# Side-chain replacements in an antibody Fv modelled against ribosomal protein L38e

Target, archaeal 50S ribosomal protein L38e: MPREIFSTEEFLKLAENAYHCRVKRTKDTVKLKLRTKKILYTYKTDPSAAEQLIKQINCDIIEL

Starting Fv: VH: QVQLQESGPGLVKPSETLSLTCTVSGGFDEGRYIRYTWIRQSPGKGLEWIGHIDNDGDTDYNPSLKSRLTISIDTSKTQFSLKLSSVTAADTAIYYCVRVEDAVMEIIWGQGTMVTVSS VL: DIQMTQSPSSLSASVGDRVTITCQASQDIDDDFNWYQQKPGKAPKLLIYDADNLQTGVPSRFSGSGSGTDFTFTISSLQPEDIATYFCQHYYDAPKAFGGGTKVEIK

Predicted structure:
Amino acid sequence: MPREIFSTEEFLKLAENAYHCRVKRTKDTVKLKLRTKKILYTYKTDPSAAEQLIKQINCDIIEL
Amino acid sequence: QVQLQESGPGLVKPSETLSLTCTVSGGFDEGRYIRYTWIRQSPGKGLEWIGHIDNDGDTDYNPSLKSRLTISIDTSKTQFSLKLSSVTAADTAIYYCVRVEDAVMEIIWGQGTMVTVSS
Amino acid sequence: DIQMTQSPSSLSASVGDRVTITCQASQDIDDDFNWYQQKPGKAPKLLIYDADNLQTGVPSRFSGSGSGTDFTFTISSLQPEDIATYFCQHYYDAPKAFGGGTKVEIK
Repeated sequence: MPREIFSTEEFLKLAENAYHCRVKRTKDTVKLKLRTKKILYTYKTDPSAAEQLIKQINCDIIEL
Repeated sequence: QVQLQESGPGLVKPSETLSLTCTVSGGFDEGRYIRYTWIRQSPGKGLEWIGHIDNDGDTDYNPSLKSRLTISIDTSKTQFSLKLSSVTAADTAIYYCVRVEDAVMEIIWGQGTMVTVSS
Repeated sequence: DIQMTQSPSSLSASVGDRVTITCQASQDIDDDFNWYQQKPGKAPKLLIYDADNLQTGVPSRFSGSGSGTDFTFTISSLQPEDIATYFCQHYYDAPKAFGGGTKVEIK
């Protein structure tokens, strides 16, 4: 099963069952890491898109 | 402060079942996702992840050990356990219990217990 | 299964030296990767998580870098208390796997 997420639609679907989302900010990229029971899924996006996605999910948000 | 302590026999005969218990002082955590993990260390194979059981009782096992392995949790005693059947000399190692909360990367290790498989 | 190849297996350096240890993953693991320190007779201790994040209470002379397949651990100025074996680990998928370790000694 792929660990890297490629779309916002896929990210939001997986986030419904995530225990938390870890947010790792690098220079121009934000990594959103969704913890499910077996897989840590990673979505890479830009800061503005990340901010919008964070507002839409209900799991705990952990800023790294 | 949470502390982990392994207990069980230090010597196990070949073909028998290795059985270890980890006691979690300070209890099991509420409202956090935790994996109660077993890891072993031997001179020949180094550090090897065995598997874990989470707060909900769901397990994930190293495929190389899965057919011989059971990890269980007893919330009333604040313990989790390891059973490894049909042991051989290759199972001789220091066994660690480990509490993993990867949301905040809090990883707490027991001190380890030596298990020798010998006649 | 993902293999972690750690090098060197041992090294000897003087107090104050810069020490570098590397790990290679057999496939892209992004930064799902940790560094541990193990002193003799003790359990491993997490030093660096997610490739480059220093764990709370760990001295700033320790650092990590990398993403994908190539990872580097650095001690900027080796201290006597840093005598230990250092391990890398991925947590990308099951089974989680450790590198073979690097034993660091003082000359």

The site was a lysine- and arginine-rich surface of strands and adjoining loops. Heavy-chain aspartates faced target Arg35, Lys37 and Lys38, and light-chain aspartates faced Arg22, Lys24, Lys31, Lys33 and Lys44. All structures and outcomes were computed, and none was tested experimentally.

Numbering is sequential along each chain. Binder residues are marked heavy or light, and unmarked residues belong to the target. Each mutant was made from and compared with the best design so far, called the reference.

## 1. Heavy G31K/light D32Y

This mutant came out ahead in the prediction and became the reference. In CDR-L1, light Tyr32 gave up the aspartate's salt bridge to Lys33 but packed against Arg3 and Leu40 and hydrogen-bonded to Thr42 and the Leu40 backbone. Light Asp50 picked up Lys33. Heavy position 31 had no stable contact before or after, so the tyrosine was the likelier contributor, although it was not tested alone.

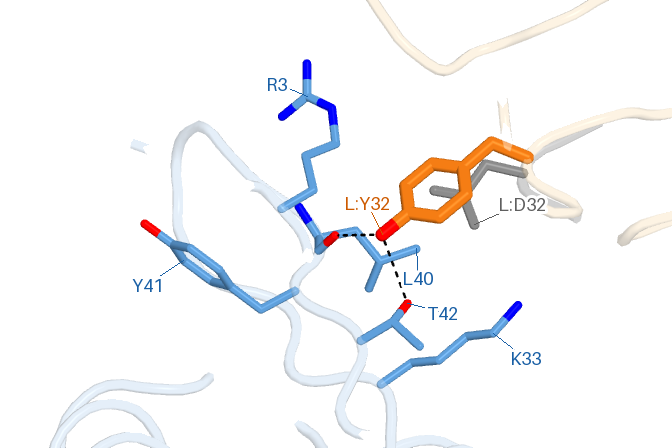
Light D32Y with target Arg3, Lys33, Leu40, Tyr41 and Thr42, showing the old side chain in gray, the new in orange and the target residues in blue. The close-ups each come from a single predicted structure, whose polar contacts are dashed; only those that persist from model to model count as bonds in the text.

## 2. Light D31G

Predicted binding was reduced. Light Asp31 in CDR-L1 had formed salt bridges with Lys24, Lys31 and Lys33, whereas glycine only grazed Lys33. The pose shifted, and light Asp30 lost Lys44. A carboxylate amid these lysines probably helped anchor the loop.

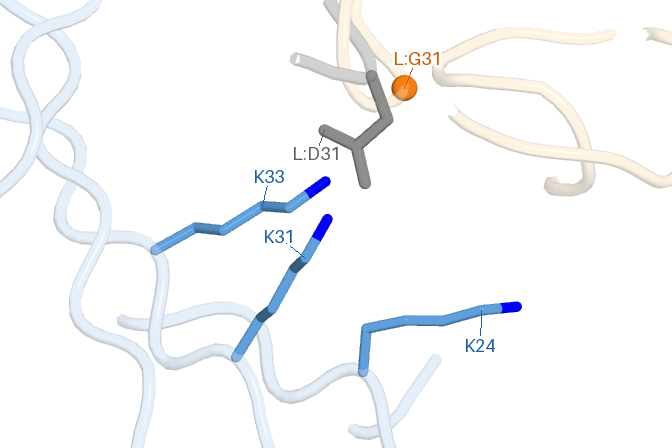
Light D31G with target Lys24, Lys31 and Lys33.

## 3. Light Y49F

The replacement was predicted to boost binding and was kept. This framework position packed against Leu64 with either ring, and losing the hydroxyl may have suited that nonpolar neighbor. Heavy Asp102 also gained a hydrogen bond to His20 and packing against His20 and Arg35.

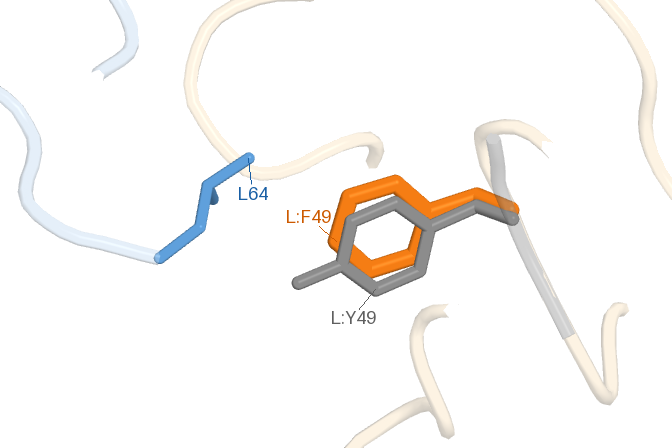
Light Y49F with target Leu64.

## 4. Heavy D102N/light Y92E

The mutant was less likely to bind, by the model. In CDR-H3, neutral heavy Asn102 retained the backbone hydrogen bond to Arg22 but lost the Arg35 salt bridge and the His20 contacts. In CDR-L3, light Glu92 lost the tyrosine's packing and backbone hydrogen bond with Arg3. Either replacement could have been responsible.

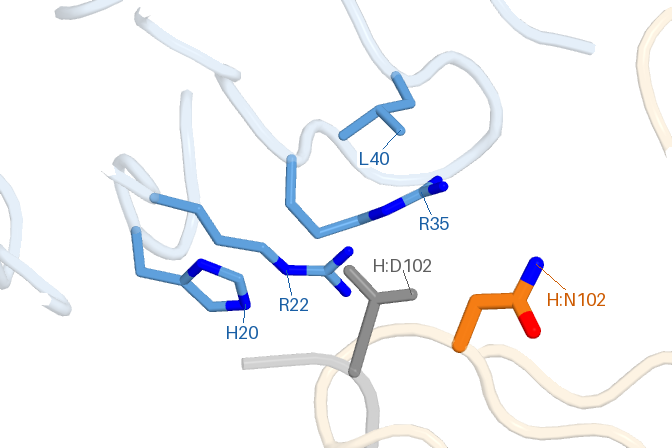
Heavy D102N with target His20, Arg22, Arg35 and Leu40.

## 5. Light D30E/D50L

Predicted binding fell sharply. Light Leu50 in CDR-L2 kept the backbone hydrogen bond to Lys24 but could not replace the aspartate's salt bridges to Arg22 and Lys33. Light Glu30, though still acidic, lost Lys31 and Lys44, suggesting that side-chain length mattered as well as charge.

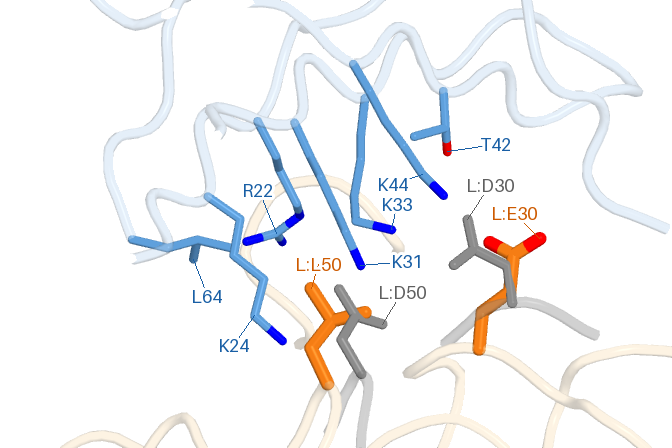
Light D30E/D50L with target Arg22, Lys24, Lys31, Lys33, Thr42, Lys44 and Leu64.

## 6. Heavy Y33R/light D52M

This mutant was expected to be a much weaker binder. Heavy Tyr33 in CDR-H1 had packed against Tyr19, Arg35 and Lys37. Arginine kept some packing and added a hydrogen bond to the Thr36 backbone, but placed a positive charge beside Arg35. Light Met52 lost the aspartate's salt bridge to Lys24. Both replacements plausibly worsened the charge match with this basic surface.

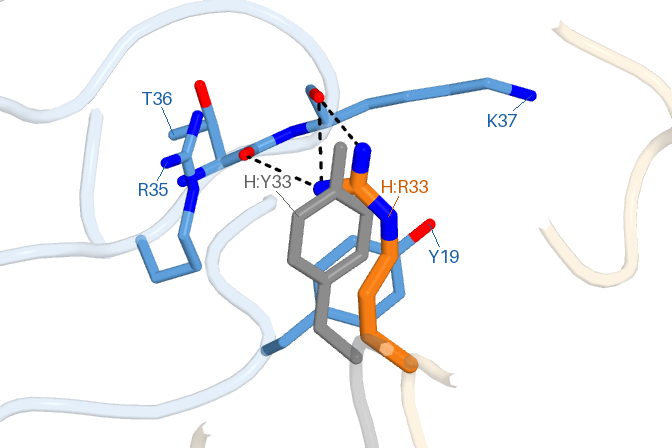
Heavy Y33R with target Tyr19, Arg35, Thr36 and Lys37.

## 7. Heavy R32K/light N53I

Predicted binding improved, and the pair was carried forward. Light Asn53 in CDR-L2 had only brushed Lys24 and Leu64, whereas isoleucine packed against Lys24, presumably along its hydrocarbon stem. Heavy position 32 made no lasting contact with either side chain. The contacts pointed to the isoleucine, but the two effects were not separated.

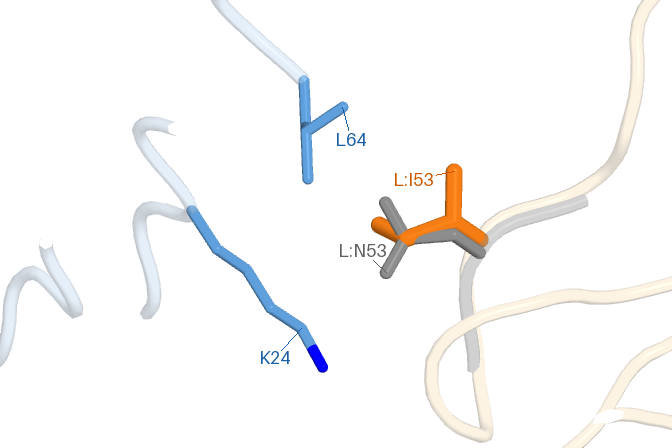
Light N53I with target Lys24 and Leu64.

## 8. Heavy A103N

The replacement was predicted to diminish binding. Heavy Asn103 in CDR-H3 still packed against His20 and Ile62 but lost the alanine's backbone hydrogen bond to Arg22. Neighboring heavy Asp102 also lost a salt bridge it had acquired with Arg22. The larger, polar side chain may have unsettled the loop.

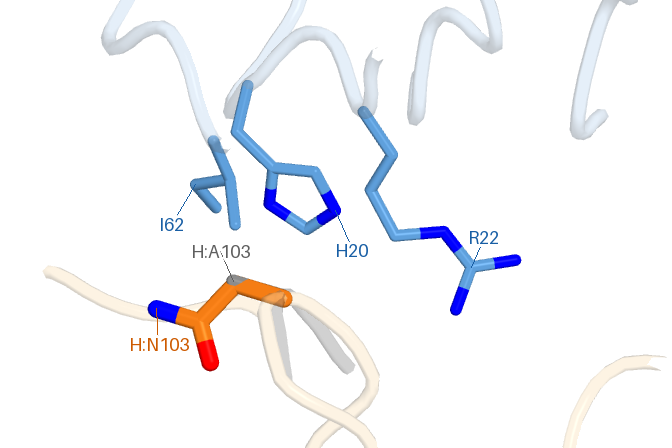
Heavy A103N with target His20, Arg22 and Ile62.

## 9. Heavy N55V/I107T

This mutant was more likely to bind, by the model, and replaced the reference. Neither position, in CDR-H2 and CDR-H3 respectively, held a steady target contact before or after. Elsewhere, heavy Lys32 gained packing on Tyr19 and heavy Tyr33 on His20, while a hydrogen bond to the Lys37 backbone passed from heavy Tyr33 to heavy Arg35. Heavy Asp56 lost its bond to Tyr19. These mixed changes did not clearly explain the result.

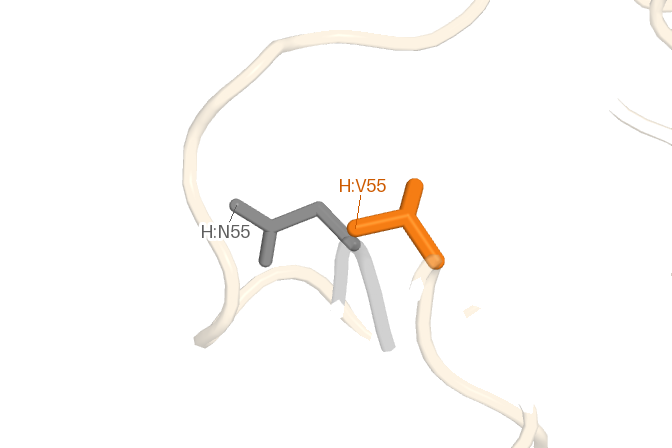
Heavy N55V, with no target residue near enough to be drawn.

## 10. Heavy D56S/light D50A

The mutant came out far behind in the prediction. Heavy Ser56 in CDR-H2 traded a salt bridge with Lys37 for a hydrogen bond, and heavy Asp54 lost its own bridge to that lysine. Light Ala50 kept only the backbone bond to Lys24. As in mutant 5, a large decline accompanied the loss of light Asp50, implicating its pairing with Arg22 and Lys33, though neither mutant isolated it.

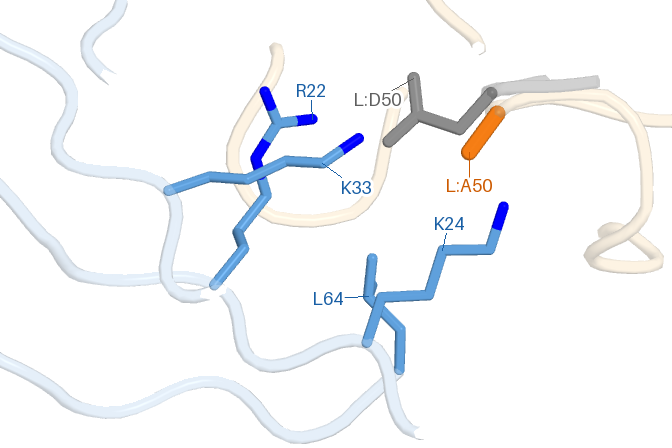
Light D50A with target Arg22, Lys24, Lys33 and Leu64.

## 11. Heavy D54T/light Y32H

A weaker binder was expected from this pair. Heavy Thr54 in CDR-H2 lacked the aspartate's salt bridge to Lys37, which heavy Asp58 also lost. Light His32 packed against Pro2 and Leu40 but made neither of the tyrosine's hydrogen bonds, perhaps because the smaller ring could not reach.

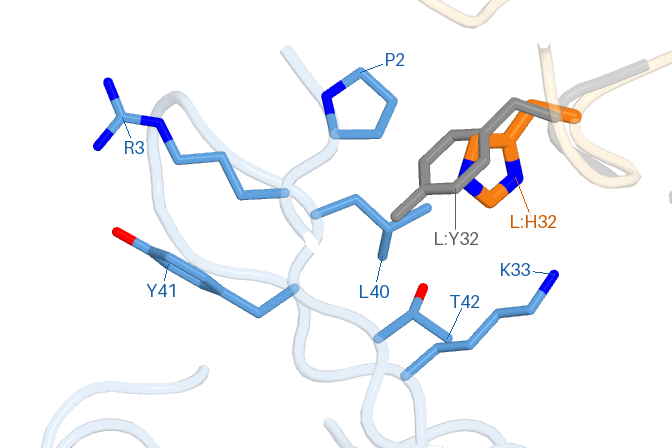
Light Y32H with target Pro2, Arg3, Lys33, Leu40, Tyr41 and Thr42.

## 12. Light D30E/D93E

Predicted binding was reduced despite the unchanged charge. Light Glu30 again failed to pair with Lys31 and Lys44. In CDR-L3, light Glu93 packed against Met1, where aspartate had only skimmed Arg3. The repeated loss at light position 30 suggested that the shorter aspartate placed its carboxylate better.

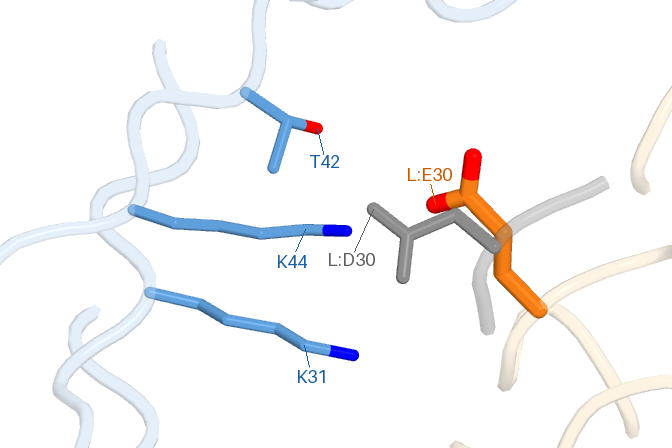
Light D30E with target Lys31, Thr42 and Lys44.

## 13. Light Y32N/I53V

The model placed this mutant behind the reference. Light Asn32 packed against Pro2 but lost Leu40 and Thr42, and light Val53 scarcely reached Lys24. Both smaller side chains gave up packing, consistent with a need for bulk at one or both positions.

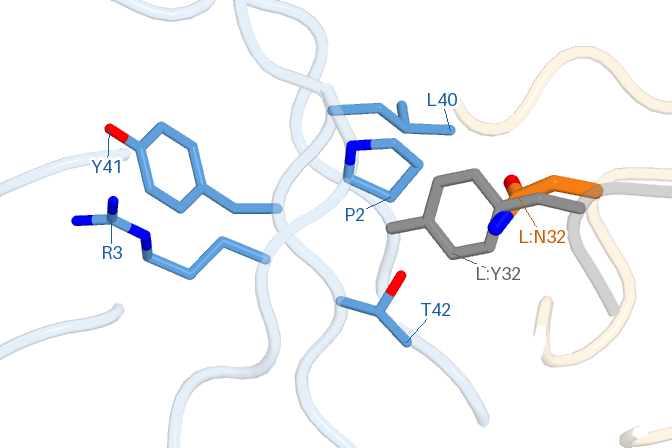
Light Y32N with target Pro2, Arg3, Leu40, Tyr41 and Thr42.

## 14. Heavy D54A

This single replacement was predicted to diminish binding. Alanine removed the salt bridge to Lys37, and heavy Asp58 switched from Lys37 to Lys38, as in mutant 11. Heavy Asp54 therefore appeared to help hold the acidic CDR-H2 loop around Lys37.

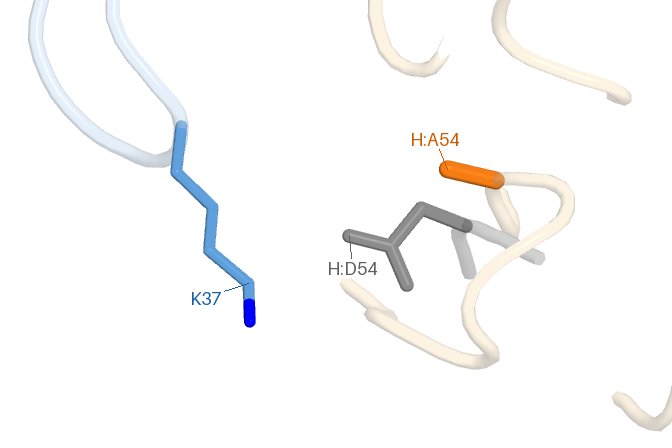
Heavy D54A with target Lys37.

## 15. Light D30S/Y92E

The mutant was less likely to bind, by the model. Light Ser30 hydrogen-bonded to Lys31 and packed against Pro2, but formed neither of the aspartate's salt bridges. Light Glu92 lay against Met1 and Pro2 and, as in mutant 4, lost Arg3. An opposite charge apparently did not substitute for the ring's packing on that arginine.

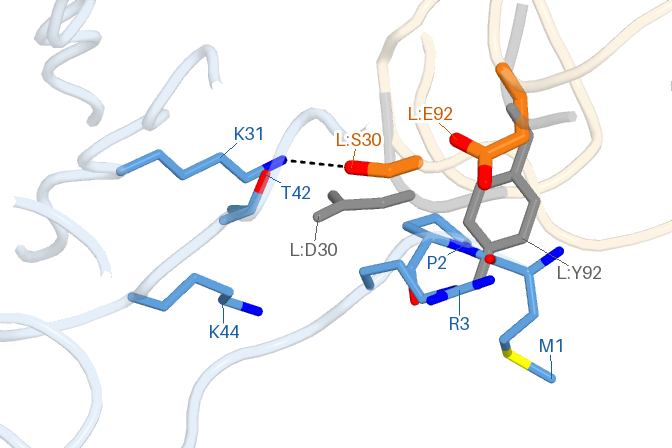
Light D30S/Y92E with target Met1, Pro2, Arg3, Lys31, Thr42 and Lys44.

## Final design and target preferences

Mutant 9 was the best overall, carrying heavy G31K/R32K/N55V/I107T and light D32Y/Y49F/N53I. It came out far ahead of the starting Fv in the prediction, with a confidently modelled interface.

Final Fv: VH: QVQLQESGPGLVKPSETLSLTCTVSGGFDEKKYIRYTWIRQSPGKGLEWIGHIDVDGDTDYNPSLKSRLTISIDTSKTQFSLKLSSVTAADTAIYYCVRVEDAVMETIWGQGTMVTVSS VL: DIQMTQSPSSLSASVGDRVTITCQASQDIDDYFNWYQQKPGKAPKLLIFDADILQTGVPSRFSGSGSGTDFTFTISSLQPEDIATYFCQHYYDAPKAFGGGTKVEIK

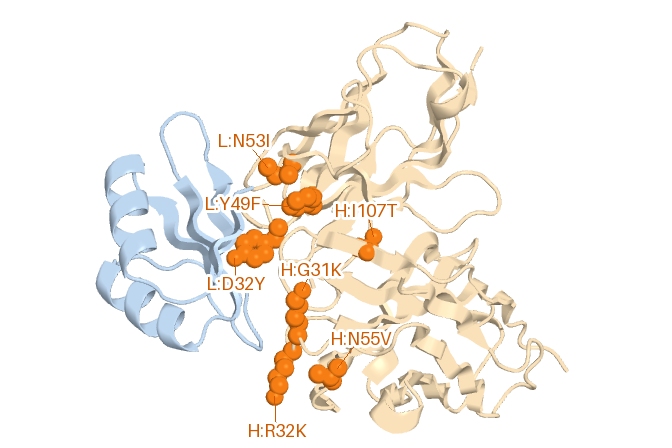
The final complex, with the target in pale blue, the binder in pale orange and side chains differing from the start as orange spheres.

The predictions favored aspartates facing the target's basic residues: light 30 and 31 at the cluster of Lys24, Lys31, Lys33 and Lys44, light 50 at Arg22 and Lys33, light 52 at Lys24, heavy 54, 56 and 58 at Lys37, and heavy 102 at Arg22 and Arg35. Only light Asp31 and heavy Asp54 were tested singly.

Around these charges, the model preferred packing side chains: light Tyr32 at Leu40 and Thr42, light Tyr92 at Arg3, heavy Tyr33 at Tyr19 and Arg35, light Phe49 at Leu64, light Ile53 at Lys24, and a small heavy Ala103 at His20 and Ile62. The predictions argued against neutralizing the favored aspartates, especially light Asp50, lengthening light Asp30, shrinking light Tyr32, trading light Tyr92 for an acid, or adding positive charge beside target Arg35.